# Tuning an antibody against bacterial MutT

The target was a bacterial MutT protein, a member of a family known for breaking down damaged nucleotides. The site spanned an acidic helix, an adjacent strand and part of a helix near the C-terminus.

Target sequence: MEFRQTQNNTVQYAAAGGVVVRGGRVLVLRRPSKGEVRLPKGHIEPGESPDETALRETEEESGYGAADIESALGSQMVEFDHKGKHYIRTEHYFLMSLPDTPEVNTPRGEDQFLPDWLPWEEALSQLTFEAEREWVRRARRVIG

Starting antibody Fv: VH: EVQLVESGGGLIQPGGSLRLSCVVSGFTFSYYQMSWIRQAPGKGLEWVSVIRNSGRTYYADSVKGRFTISRDSSQNTLYLQMNSLRAEDTAVYYCARGFVLNGAWGQGTLVTVSS VL: DIQMTQSPSPLSASVGDRVTITCQASQDILVVVNWYQQKPGKAPKLLIHDASKLEAGVPSRFSGSGSGTDFTFTISSLQPEDIATYYCQQNVRLRYTFGGGTKVEIK

Every structure and outcome here came from a prediction model, so the effects on binding are informed guesses rather than measurements. Antibody residues are marked HC (heavy chain) or LC (light chain) and numbered sequentially along each chain. Unmarked residues belong to the target.

## HC Q33->Y + HC L101->I

For the HC Q33->Y + HC L101->I variant, predicted binding was essentially unchanged. In CDR-H1, HC Q33 had only grazed I69, whereas tyrosine packed against it and hydrogen-bonded to its backbone. However, neighboring HC Y32 and HC F99 lost hydrogen bonds, perhaps cancelling the gain. Neither residue at HC 101 made steady contact. The starting design remained the current lead.

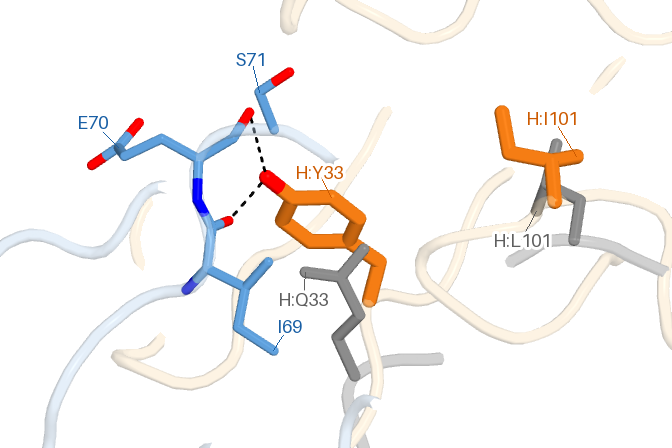
HC Q33->Y + HC L101->I near I69, E70 and S71, with old side chains gray, new ones orange and target residues blue. In every panel, a dashed line is a polar contact in that particular model; only those that persist from model to model count as bonds in the text.

## HC Y32->H + HC F99->Y

When HC Y32->H + HC F99->Y was modeled, the complex was about as stable as before. Histidine in CDR-H1 kept a hydrogen bond to E52 and traded S49 for D51. Tyrosine in CDR-H3 still covered I69 through A72 and added backbone hydrogen bonds there, but let go of D51 and F94. Either ring seemed to suit the strand. Elsewhere, LC D50 lost G74 and S75. Neither mutation was kept.

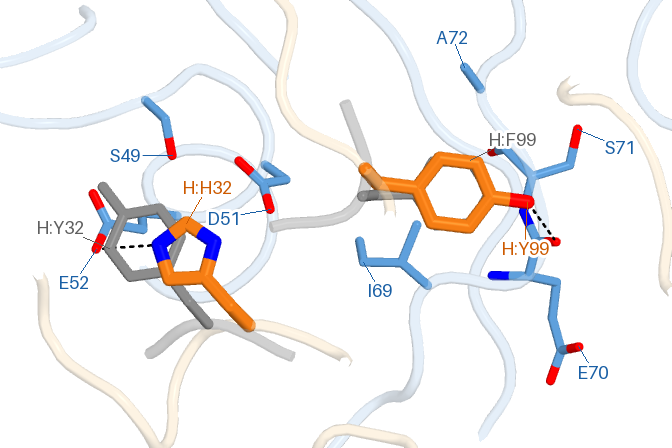
HC Y32->H + HC F99->Y with S49, D51, E52 and I69 through A72.

## HC Y32->A + LC N91->G

By the model's reckoning, HC Y32->A + LC N91->G bound more strongly than the current lead. Alanine gave up the tyrosine's hydrogen bonds to S49 and E52, and glycine in CDR-L3 lost a backbone hydrogen bond to A72. Meanwhile, HC Y31 gained packing on L55, and HC N53 bonded to G65 and D68. Smaller side chains may have let the heavy chain settle differently. Both mutations were carried forward.

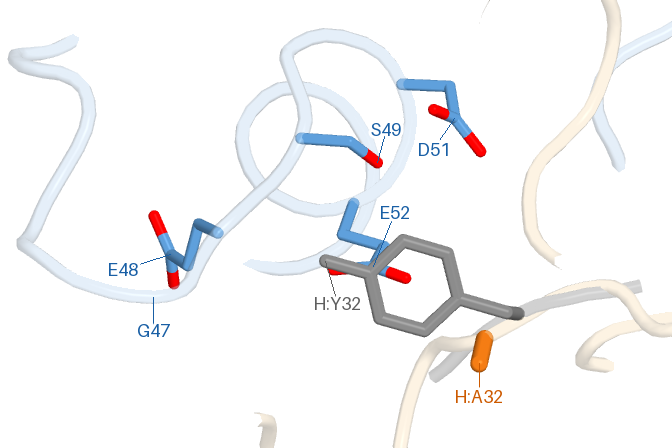
HC Y32->A beside G47, E48, S49, D51 and E52.

## LC V31->Q + LC L94->V

The model said LC V31->Q + LC L94->V strengthened the interface. In CDR-L1, valine had made no steady contact, while the longer, polar glutamine brushed L73, G74, S75 and R138. LC 94 stayed at the fringe of E70. HC Y31 gained packing on E59, and LC L30 on L73. These modest changes did not reveal which mutation mattered, and the pair became part of the current lead.

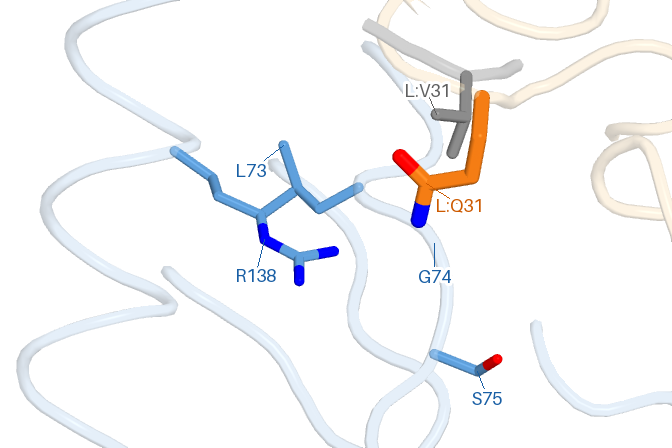
LC V31->Q near L73, G74, S75 and R138.

## HC Y31->D + LC V32->F

For HC Y31->D + LC V32->F, the predicted effect on binding was strongly unfavorable. HC Y31 had lain along E52, L55, R56 and E59, hydrogen-bonding to E59. Aspartate removed that packing and put a negative charge near E59, a likely source of repulsion. Phenylalanine extended the contact at LC 32 from A72 to L73 and G74, but its neighbors lost R141, including the salt bridge from LC D28. The variant was dropped.

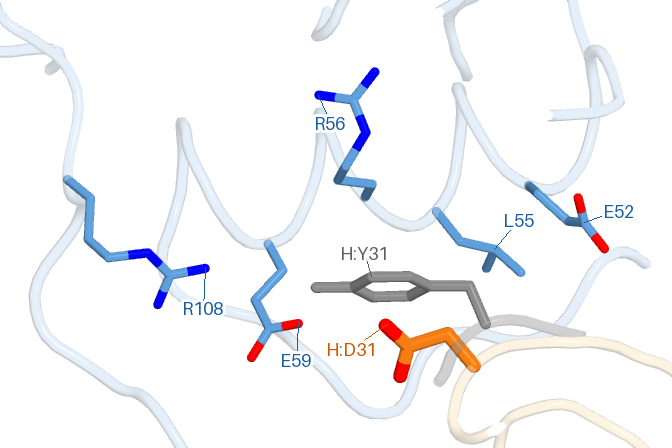
HC Y31->D with E52, L55, R56, E59 and R108.

## HC S54->G + HC V100->L

For the HC S54->G + HC V100->L variant, binding probably deteriorated. Glycine in CDR-H2 kept the backbone hydrogen bond to D68 but lacked serine's hydroxyl bond, and HC R52 lost its salt bridge to D68. Leucine packed on A72, which valine had only skimmed. Either a looser CDR-H2 or added bulk in CDR-H3 could have been responsible. The current lead stayed.

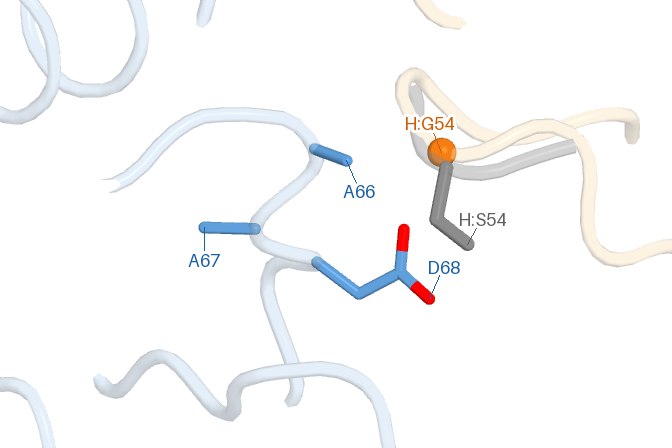
HC S54->G beside A66, A67 and D68.

## HC F27->Y + HC Y31->L

When HC F27->Y + HC Y31->L was modeled, the complex was largely unaffected. HC 27 lost only faint contacts with G47 and E52. Leucine at HC 31 gave up the E59 hydrogen bond and only brushed E52 and L55. The ring thus appeared dispensable, suggesting that the aspartate variant had suffered from its charge or its accompanying mutation. Neither change was adopted.

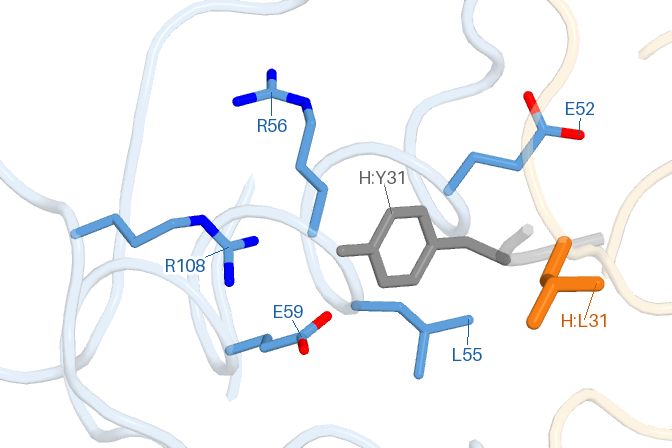
HC Y31->L with E52, L55, R56, E59 and R108.

## HC R97->Y + LC V92->Q

By the model's estimate, HC R97->Y + LC V92->Q was a weaker binder than the current lead. In CDR-H3, HC R97 had formed a salt bridge with E52. Tyrosine hydrogen-bonded to G47, S49 and E52, but a neutral ring could not supply the charge pairing, a plausible cost. Glutamine in CDR-L3 swapped a backbone bond with S71 for one with A72 and packed on V142. Both were discarded.

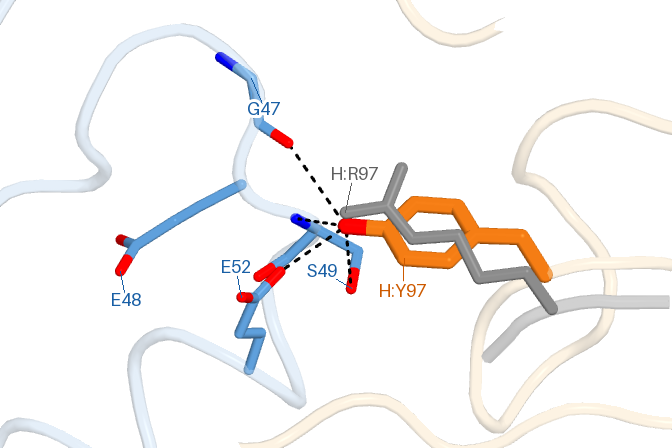
HC R97->Y near G47, E48, S49 and E52.

## HC G98->A + LC Q31->N

According to the model, HC G98->A + LC Q31->N left the interface about as strong as before. Alanine, like glycine, just brushed D51, and the shorter asparagine still lightly touched G74 and R138. New hydrogen bonds from HC T28 to E52 and HC Q33 to I69 may have offset losses that included the HC R52 salt bridge to D68. The current lead was retained.

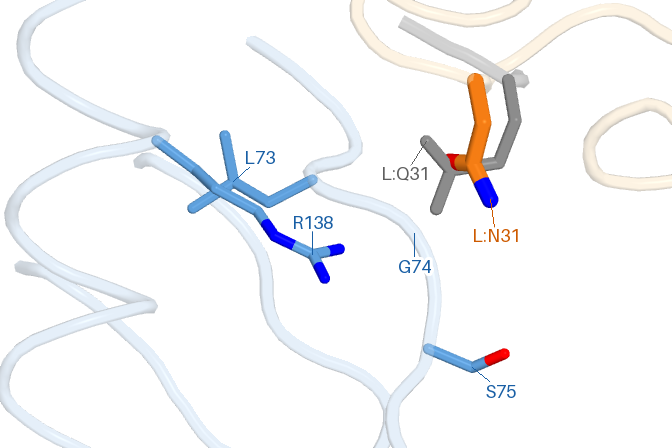
LC Q31->N near L73, G74, S75 and R138.

## HC S54->H + HC G98->D

With HC S54->H + HC G98->D, the computed effect on binding was sharply negative. Histidine left D68 for A66 and A67. Aspartate at HC 98 touched D51 only lightly, but added negative charge near an acidic helix where neutral alanine had been tolerated. HC Y31 also lost its contacts with L55 and R56 and its bond to E59. Repulsion was plausible, though histidine's bulk could have contributed. The pair was set aside.

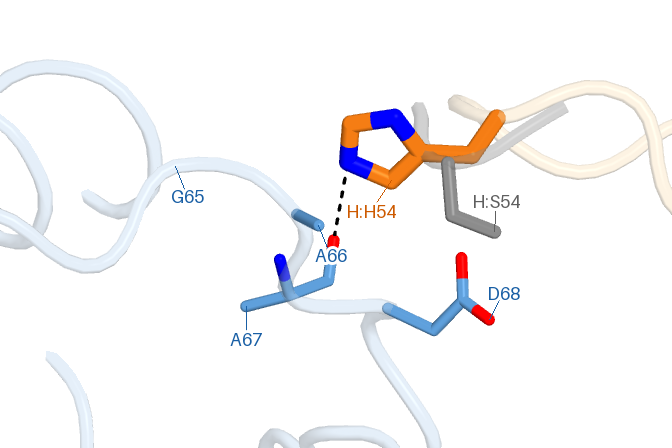
HC S54->H beside G65, A66, A67 and D68.

## HC F99->N + LC G91->Y

For the HC F99->N + LC G91->Y variant, predicted binding declined. HC F99 had packed across D51 and I69 through A72, with a backbone hydrogen bond to D51. Small, polar asparagine made only glancing contacts. Tyrosine at LC 91 packed on A72 and restored the backbone bond there. Since tyrosine had been tolerated at HC 99, losing the ring was a likely cause. Neither mutation was kept.

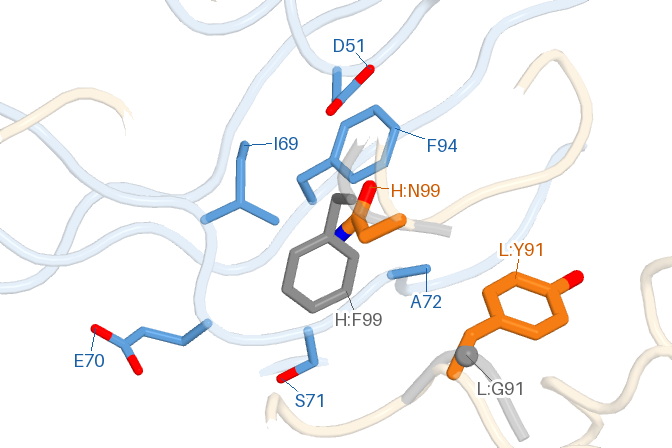
HC F99->N + LC G91->Y with D51, I69 through A72 and F94.

## HC R52->Y + HC S54->Q

When HC R52->Y + HC S54->Q was modeled, the complex held about steady. Tyrosine forfeited arginine's salt bridges to D68 and E70, but packed on D68 and I69 and kept the bond to the I69 backbone. Glutamine left D68 to engage G65 and A66. CDR-H2 apparently had alternative ways to hold this edge, so losing serine's D68 bond could not alone explain the earlier HC 54 results. The current lead stayed.

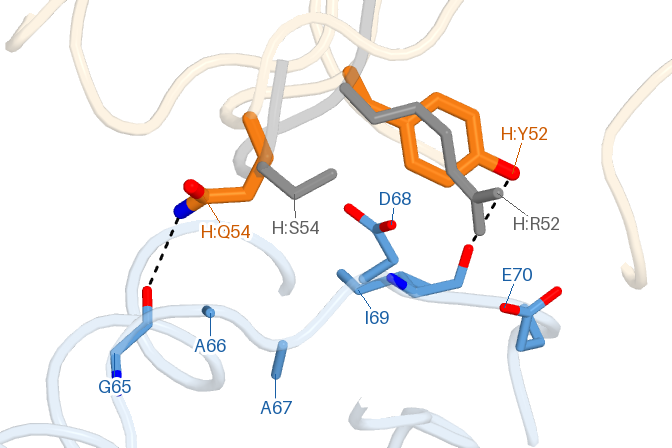
HC R52->Y + HC S54->Q along G65 through E70.

## HC V100->S + LC V92->L

By the model's reckoning, HC V100->S + LC V92->L outperformed the current lead. Serine, like valine, only skimmed A72. Leucine kept the backbone hydrogen bond to S71 and added one to A72, while LC Q31 gained a bond to the S75 backbone. Glutamine at LC 92 had reached A72 but lost S71, so holding both may have helped, although serine's share was unknown. Both mutations were carried forward.

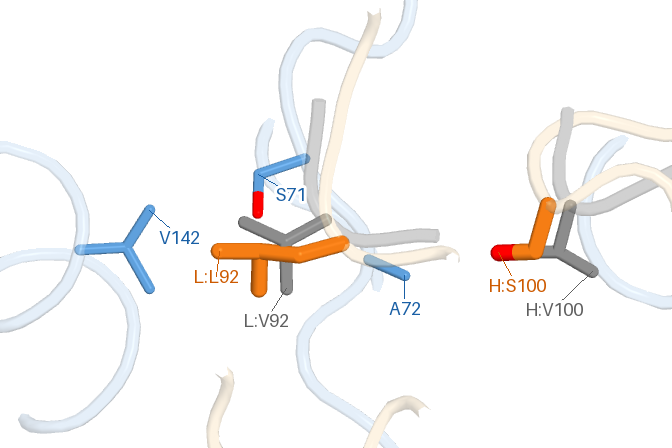
HC V100->S + LC V92->L near S71, A72 and V142.

## HC R97->S + LC D50->T

The model said HC R97->S + LC D50->T greatly weakened the interface. Serine lost arginine's E52 salt bridge and G47 backbone bond. Threonine in CDR-L2 lost aspartate's packing on G74 and hydrogen bonds to S75. Those LC D50 contacts had vanished once before at little apparent cost, whereas both variants replacing HC R97 fared poorly, making arginine the likelier loss. The variant was dropped.

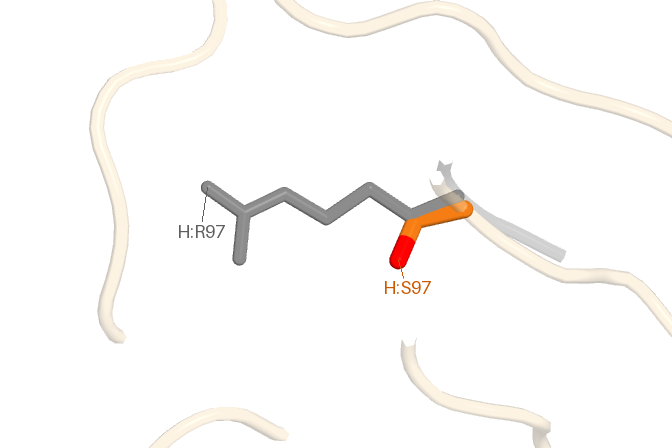
HC R97->S with the old binder laid onto the new pose and no target residue close enough to draw.

## The resulting design

The best design combined HC Y32->A + HC V100->S + LC V31->Q + LC N91->G + LC V92->L + LC L94->V. It was predicted to bind far better than the start, with a confidently modeled interface.

Its sequence: VH: EVQLVESGGGLIQPGGSLRLSCVVSGFTFSYAQMSWIRQAPGKGLEWVSVIRNSGRTYYADSVKGRFTISRDSSQNTLYLQMNSLRAEDTAVYYCARGFSLNGAWGQGTLVTVSS VL: DIQMTQSPSPLSASVGDRVTITCQASQDILQVVNWYQQKPGKAPKLLIHDASKLEAGVPSRFSGSGSGTDFTFTISSLQPEDIATYYCQQGLRVRYTFGGGTKVEIK

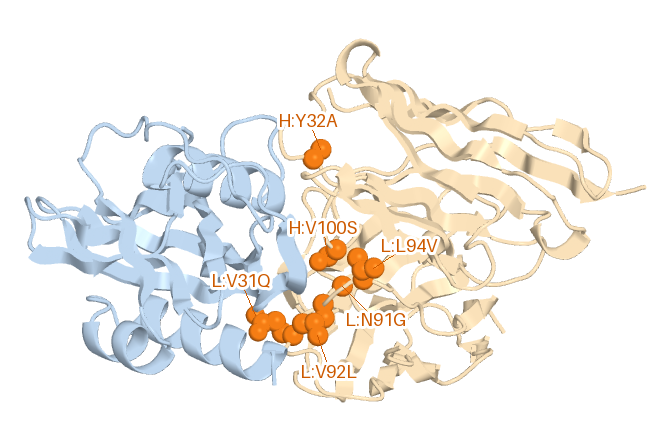
The whole final complex, with the target pale blue, the binder pale orange and side chains that differ from the start as orange spheres.

## What this target wants

Mutations always came in pairs, so single-position preferences remained inferences. The predictions favored arginine at HC 97 to pair with E52, and an aromatic ring at HC 99 to cover I69 through A72. HC 31 accepted tyrosine or leucine along the helix. CDR-H2 held the D68 and E70 edge with arginines and hydrogen bonds, though some uncharged replacements were tolerated.

In the light chain, the favored design used LC L92 for backbone bonds to S71 and A72, and hydrophobic LC L30 against L73 and V142. Polar LC Q31 and LC D50 met S75, and acidic LC D28 paired with R141. Small residues at HC 32, HC 100 and LC 91 accompanied the gains.

The predictions argued against acidic side chains at HC 31 or HC 98, near the target's acidic helix, and against removing the charge at HC 97 or the ring at HC 99.